# Reviewing a minibinder's interface with a glutathione transferase omega-2 domain

The binder covers a loop and the helix that follows it, a surface where aromatic and aliphatic side chains lie among arginines. This surface belongs to the GST N-terminal domain of probable glutathione transferase omega-2 from Caenorhabditis briggsae.

Target sequence: GIYRIYNMRFCPWAQRALIYASVKNVPSEVINIHLKEKPDWYFSKHYKGQVPALELDEGKKHVIESAHIPEYLDDLFPESR

The starting binder, with 91 residues and four helices: MSREKLEAVLRFHDKLIEALEEAGIDPSEGDPISFLKSQVEVLKKLPDLSEYAEIYAEALKKLEEAAEDGEVDEEVMDEVWEEMLEKMLNR

Predicted complex (target, then binder):
């Protein structure tokens, strides 16, 4: 399935996750969140309303620690290291 | 993209993140353009990252030139952001 990465442009925490996903050819969609005017639905993706957030398992699972997203992607796609 | 280039870009992000945390700069308190401006100011204090600092400063200049009443069209924002990422990854 496709993954989603919730993002704010120019955010280095989110950019780090996006670069990792791109290098590993993770099939992902980028969704920009307006951090000053967060939609209510976004808190189901990240309980503090922050970015990045990696969404997988058809929307049922989220990895929200920005330092952990690269490690999680390495575990899922080990051949792309 | 070479592994060496990937590692350099990731190290840049780690160093920038550390500097932003040390300066107490929070991305949720501003809009993307004001946050980019804060990042450019922080990068001026990190001379070993001057190549990336130039890329960031160029992006900021483009957004400031495109702004109308302090706002930039989403398409222009995407174009500038994507160009900035491409320059970092192709360096």

Every complex described here is a computed model, and every binding outcome is a prediction drawn from such models, not a measurement. Each design mutates the current lead, meaning the best binder up to that point, beginning with the starting sequence.

## Around target Arg9, Phe10, Pro12 and Trp13

The first design combines D14K and E21D in binder helix 1, where Asp14 forms a salt bridge with target Arg16 and Glu21 rests against target Trp13. Considered together, the mutations tend to worsen predicted binding. Lys14 finds no steady partner, and the shorter Asp21 hardly reaches the tryptophan. Reversing a charge beside an arginine is a likely cost, though either mutation could contribute.

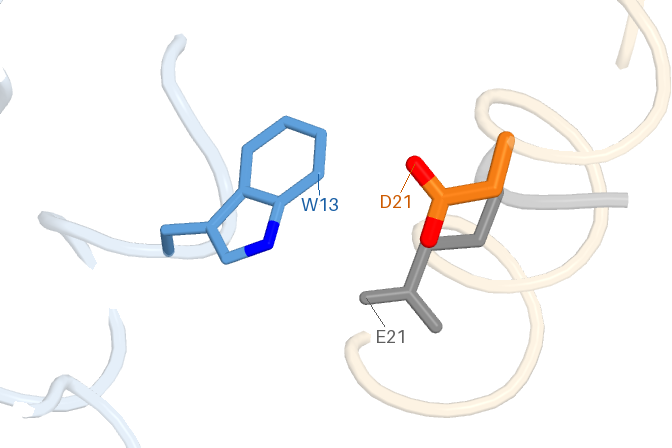
E21D beside target Trp13, with the old side chain in gray, the new one in orange and the target in blue. Only one of the repeated predictions is pictured each time, with dashes for its possible hydrogen bonds; a bond that most other predictions lack is treated as absent in the text.

Binder Leu36 lies against target Phe10, and binder Glu74 pairs with target Arg9. Once L36V and E74Q are introduced, modelled binding is neither tighter nor weaker, so neither is kept. Val36 still meets the ring, and Gln74 hydrogen-bonds to the arginine. Binder Val80 also takes over from Phe35 against target Phe10, so the changes may roughly balance.

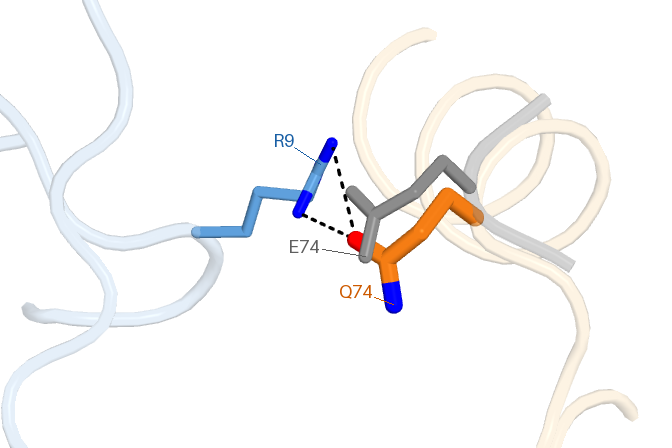
E74Q beside target Arg9.

L16I alters a binder leucine touching target Pro12, while Y56L removes a hydrogen bond to target Gln15. The design is predicted to bind about as well as the current lead, which stays. Ile16 keeps the proline contact, Leu56 has no steady partner, and helix 1 gains contacts with target Ile19, Tyr20 and Val23. The hydrogen bond appears dispensable, or its loss is offset.

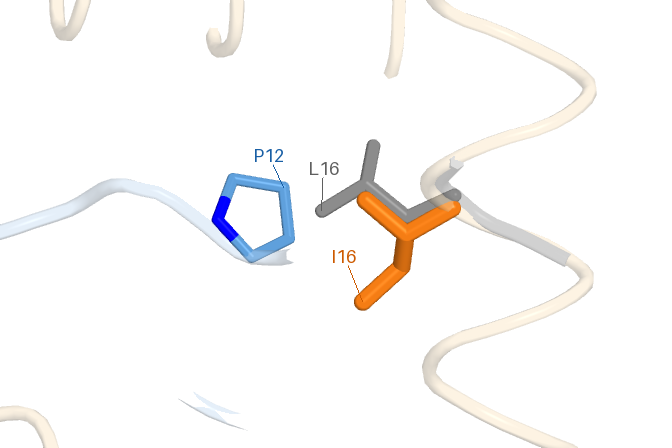
L16I beside target Pro12.

D78E lengthens a binder acid that forms a salt bridge with target Arg9. Grafting it onto the current lead leaves the predicted grip essentially unchanged, and it is not retained. Glu78 keeps the bridge and also lies along the arginine, suggesting that either length of acid suits this position.

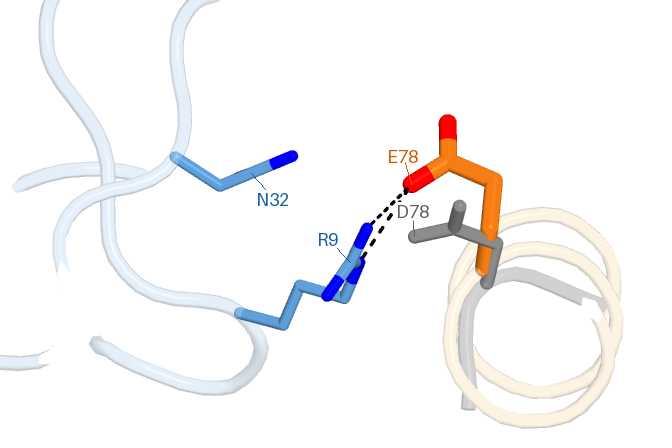
D78E with target Arg9 and Asn32.

E29P changes a binder loop residue that grazes target Lys36, and L36P replaces the helix 2 leucine against target Phe10. Predicted binding is judged equivalent, so the lead stands. Pro29 stays peripheral, Pro36 still meets the ring, and binder Glu21 gains a hydrogen bond to target Trp13. Proline often disrupts helices, but the preserved and added contacts may compensate here.

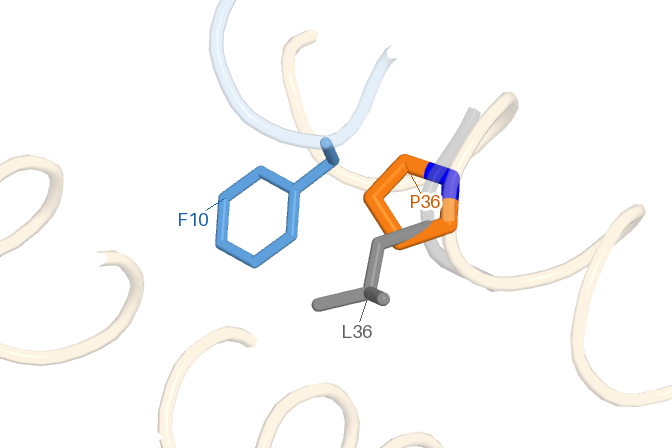
L36P beside target Phe10.

## The target helix from Gln15 to Val23 and its neighbors

In binder helix 4, Leu85 touches target Gln15 and Leu89 only brushes target Ile19. If L85F and L89K are introduced, the computed verdict is no real change, and neither carries forward. Phe85 reaches target Leu18, Ile19 and Ser22, and Lys89 hydrogen-bonds to that serine. Losses elsewhere, including binder Phe35 against target Phe10, may cancel these gains.

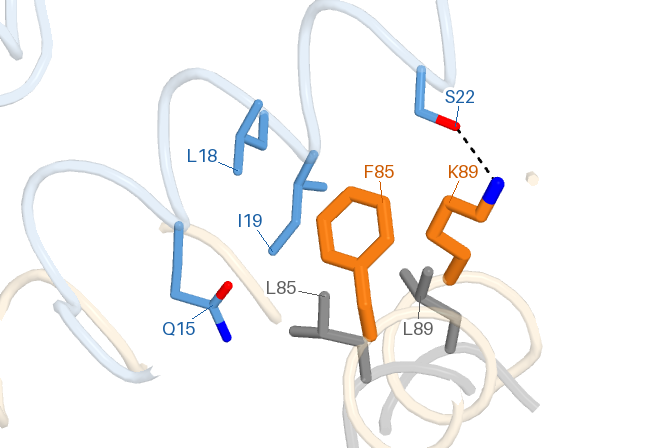
L85F and L89K with target Gln15, Leu18, Ile19 and Ser22.

Consider P32Y with W81N. Binder Pro32 touches target Met8, while binder Trp81 spans target Asn7, Arg9, Phe10 and Leu18 and hydrogen-bonds to Gln15. The pair tends to leave predicted binding alone, and the lead stays. Tyr32 spreads over target Met8, Arg9, Phe10, His34 and Leu35, and Asn81 hydrogen-bonds to the backbone of target Phe10. The tryptophan seems replaceable, although the tyrosine could be masking a loss.

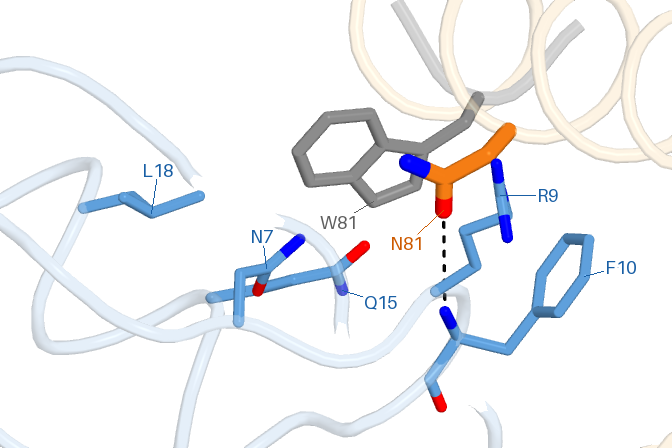
W81N with target Asn7, Arg9, Phe10, Gln15 and Leu18.

The next design pairs W81F, at that same tryptophan, with L10R, at a binder leucine touching target Tyr20. Once both are introduced, predicted binding becomes tighter, and this design becomes the current lead. Arg10 keeps the tyrosine contact and extends to target Pro70, the Ala67 backbone and Glu71, making a hydrogen bond and a salt bridge with the last two. Phe81 covers much of the old patch without the hydrogen bond, and binder Arg3 now pairs with target Asp74. The reach of Arg10 is a plausible cause, but neither mutation is tested alone.

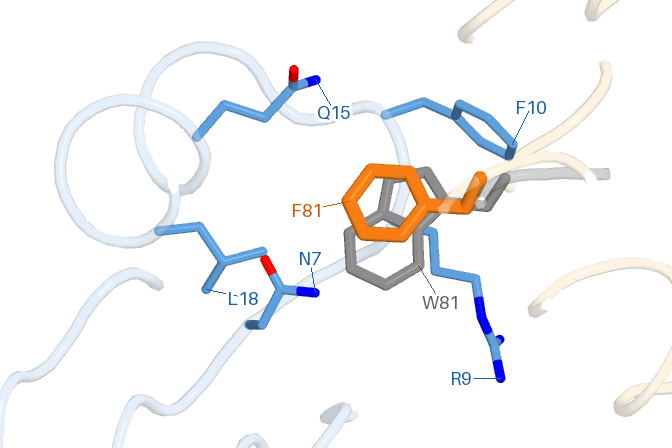
W81F with target Asn7, Arg9, Phe10, Gln15 and Leu18.

## The patch at target Pro12

I17F enlarges a binder residue lying against target Pro12, Trp13 and Arg16, and E29P again alters the loop near target Lys36. Against this target, the design is predicted to bind worse than the current lead. Phe17 keeps the same neighbors and Pro29 meets target Met8, but binder Arg3 loses target Asp74 and binder Arg10 loses target Ala67 and Pro70. Since E29P was tolerated in another pairing, the ring may be nudging helix 1 out of place.

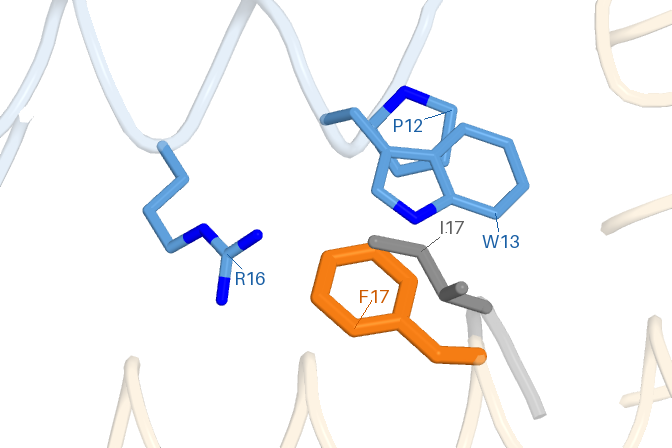
I17F with target Pro12, Trp13 and Arg16.

Binder Leu16 touches target Pro12, and binder Pro27 touches target Trp13. Grafting L16W and P27F onto the current lead greatly loosens its predicted grip. Trp16 scarcely meets the proline, while Phe27 lies against target Met8, Phe10 and Cys11. Binder Arg10 trades target Ala67, Pro70 and Glu71 for Asp74. The added bulk probably disturbs how the binder sits.

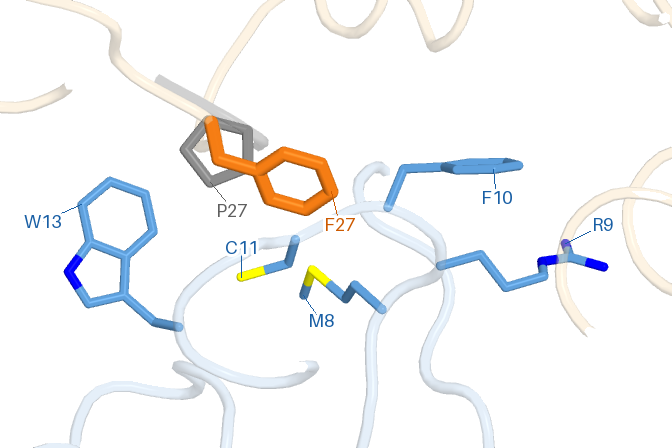
P27F with target Met8, Arg9, Phe10, Cys11 and Trp13.

H13Q replaces a binder histidine that touches target Pro12 and hydrogen-bonds to Gln15, and Q39P removes a hydrogen bond to the backbone of target Phe10. Predicted binding is judged far worse than the current lead's. The binder cannot be placed reliably, so no contacts explain the result. Proline may distort helix 2, but its effect cannot be separated from that of Gln13.

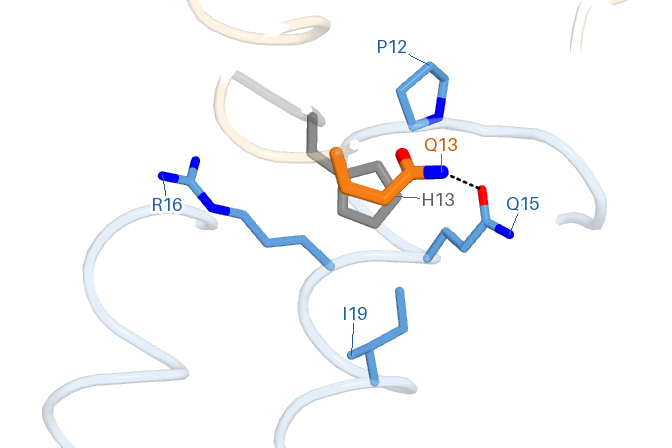
H13Q with target Pro12, Gln15, Arg16 and Ile19.

## Binder helix 1 and the rim of the interface

Binder Arg3 pairs with target Asp74 while lying near the like-charged target Lys24, and binder Leu36 meets target Phe10. If R3V and L36E are introduced, the computed verdict is severe impairment. Neither new residue holds a steady contact, and the binder shifts, with its Arg10 leaving target Ala67 and Pro70. Valine and proline were tolerated at position 36, so a charge beside the aromatic ring is a likely problem, as is the lost salt bridge.

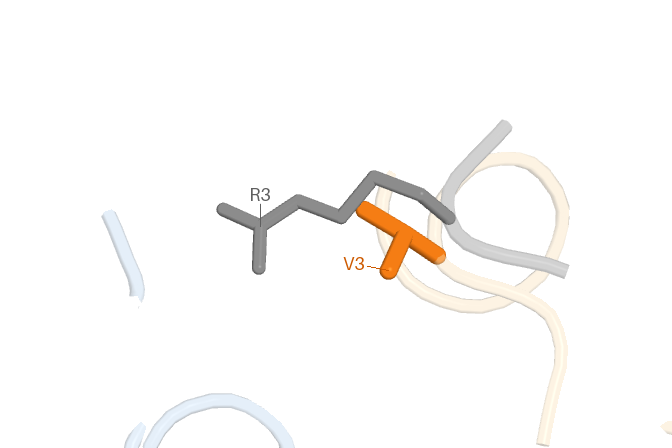
R3V, with the old binder laid onto the new pose and no target residue close enough to draw.

Consider L6I with D78Y. Binder Leu6 sits among target Ile19, Tyr20 and Val23, and binder Asp78 pairs with target Arg9. Together the mutations tend to worsen predicted binding sharply. Ile6 loses target Ile19, Tyr78 only skims the arginine, and binder Arg10 comes away from target Tyr20 and Pro70. Both the missing charge and the altered fit of helix 1 could be responsible.

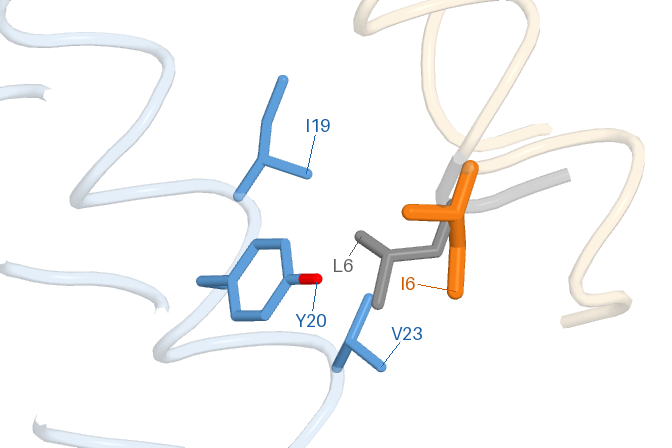
L6I with target Ile19, Tyr20 and Val23.

E29R reverses the charge of the binder loop residue that grazes target Lys36. Once it is introduced, the binder is expected to be neither tighter nor weaker, and the lead is unchanged. Arg29 makes equally faint contact, which suggests that charge matters little here.

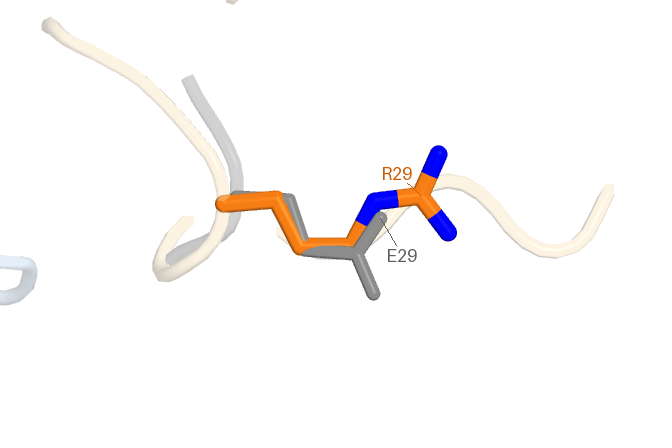
E29R, with no target residue close enough to draw.

R10Y replaces the binder arginine that reaches target Tyr20, Ala67, Pro70 and Glu71, and D78E again lengthens the acid at target Arg9. This design is predicted to be a far worse binder than the current lead. Tyr10 touches target Tyr20 and Pro70 and hydrogen-bonds to the Arg16 backbone, but the links to Ala67 and Glu71 are gone. Glu78 keeps its bridge and was neutral alone on the earlier lead, so R10Y is the probable cause.

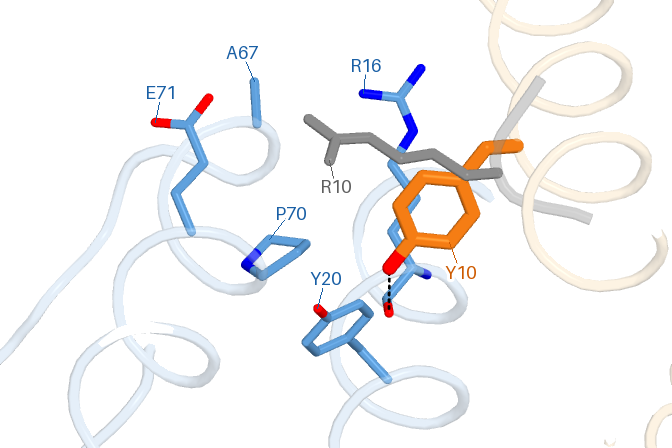
R10Y with target Arg16, Tyr20, Ala67, Pro70 and Glu71.

## Across the target's Phe10 loop and adjoining helix

E29D shortens the binder acid near target Lys36, and F81M replaces the ring against target Arg9, Phe10, Gln15 and Leu18. Grafting both onto the current lead improves its predicted grip, and both carry forward. Asp29 remains peripheral and Met81 touches just target Arg9 and Phe10, while binder Pro32 and Glu74 close in on that arginine. A flexible methionine may let its neighbors settle around the loop, though a contribution from Asp29 cannot be excluded.

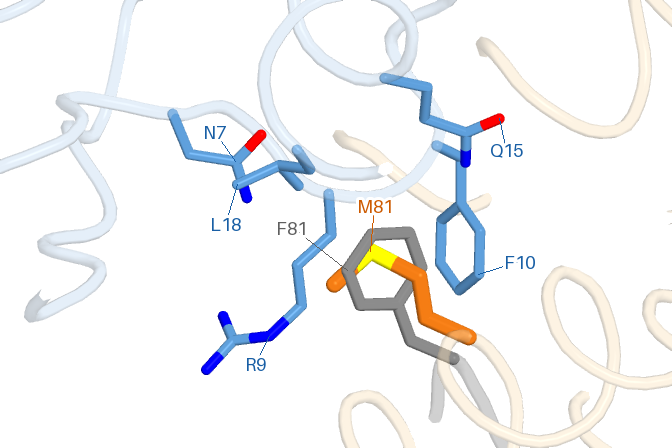
F81M with target Asn7, Arg9, Phe10, Gln15 and Leu18.

M1P changes the binder's first residue, which touches target Val23, and R10L restores leucine where arginine reaches target Arg16, Tyr20, Ala67, Pro70 and Glu71. Predicted binding is judged far worse than the current lead's. Pro1 hardly meets the valine, Leu10 keeps only target Arg16 and Tyr20, and binder Arg3 loses target Asp74. This again suggests that arginine's polar reach matters, although M1P may share the blame.

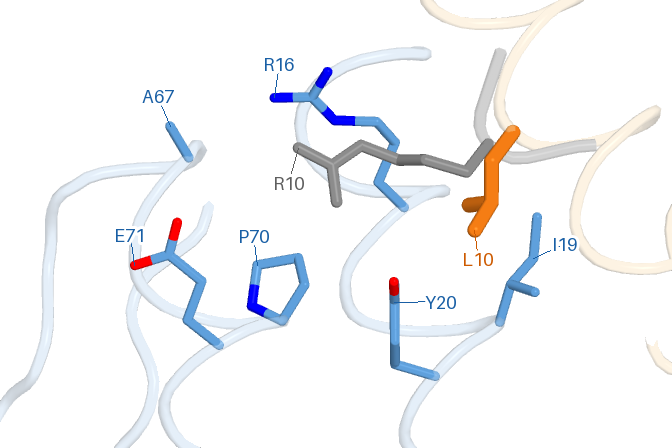
R10L with target Arg16, Ile19, Tyr20, Ala67, Pro70 and Glu71.

Binder His13 lies among target Pro12, Gln15 and Arg16 and hydrogen-bonds to the glutamine. If H13L is introduced, the computed verdict is improvement, and the design becomes the current lead. Leu13 keeps the same neighbors without the hydrogen bond, and binder Leu85 gains target Leu18. As the only mutation, H13L earns the credit. A nonpolar fit against the proline ring and nearby side-chain carbons seems worth more than the polar bond.

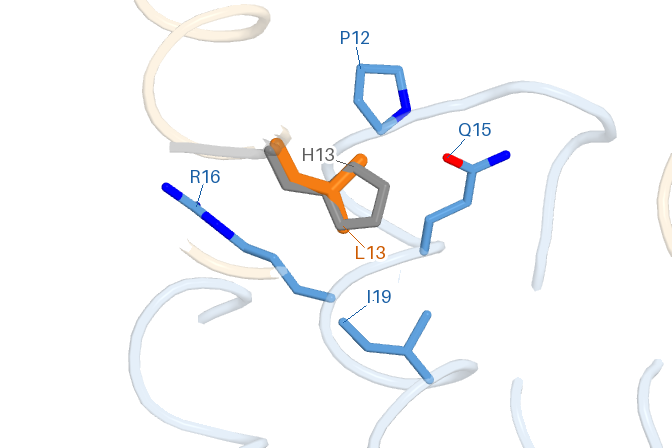
H13L with target Pro12, Gln15, Arg16 and Ile19.

Consider P32W, at a binder proline now nestled against target Met8, Arg9 and Phe10. It tends to worsen predicted binding and is not kept. Trp32 retains only target Phe10, while binder Pro27 loses target Cys11 and binder Phe35 loses target Met8. Tyrosine was tolerated here alongside W81N, so the trouble may be tryptophan's particular shape or its different surroundings, more than size alone.

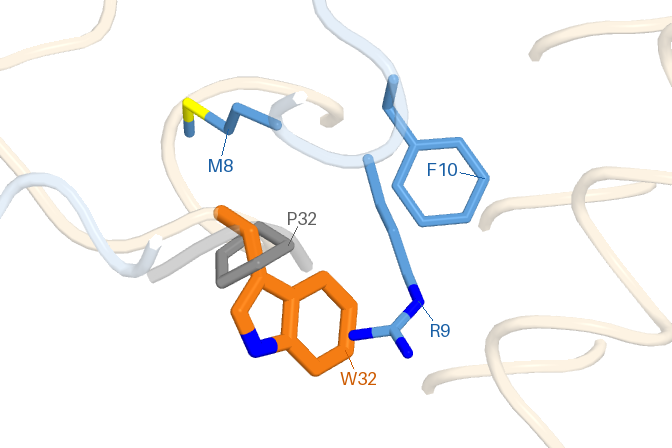
P32W with target Met8, Arg9 and Phe10.

## The whole interface

The best design is the lead that emerges from H13L: MSREKLEAVRRFLDKLIEALEEAGIDPSDGDPISFLKSQVEVLKKLPDLSEYAEIYAEALKKLEEAAEDGEVDEEVMDEVMEEMLEKMLNR

It differs from the start by L10R, H13L, E29D and W81M, the last by way of phenylalanine. It is predicted to bind far better than the starting binder, and its interface is modelled with confidence.

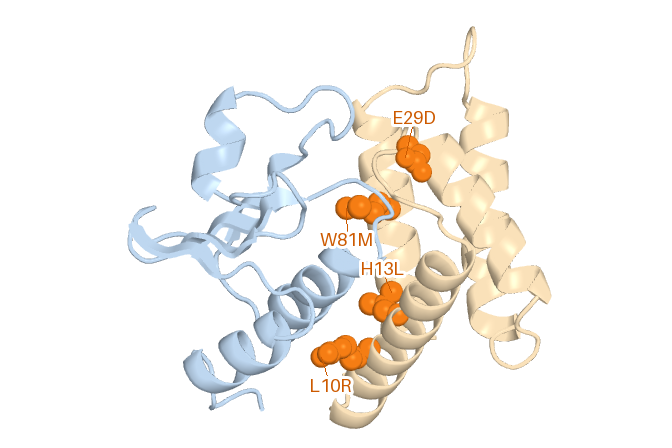
The final complex, with the target in pale blue, the binder in pale orange and the side chains that differ from the start as orange spheres.

The predictions favor a nonpolar center built mostly from medium-sized side chains. Binder Leu13, Leu16, Ile17 and Leu20 cover the patch at target Pro12 and Trp13, and leucine over histidine at position 13 is the clearest single preference. Binder Pro32, Phe35, Leu36, Leu63, Met81 and Met84 surround target Phe10. Methionine is favored at position 81, though only tested together with E29D.

Around that center, the predictions favor complementary charges: binder Asp14 for target Arg16, binder Arg3 for target Asp74, and an acid of either length at binder position 78 for target Arg9, supported by glutamate or glutamine at 74. Arginine is favored at binder position 10, where it lies along target Tyr20 and Pro70 and hydrogen-bonds to the Ala67 backbone. Its salt bridge with target Glu71 appears in earlier leads but not in the final model. The charge at binder position 29 and hydrogen bonds to target Gln15 seem to matter little.

The predictions disfavor tryptophan at binder position 32. On the less certain evidence of paired mutations, they also argue against large aromatics at 16, 17 and 27, an acid at 36, proline at 39, and giving up the charges at 3, 10, 14 or 78.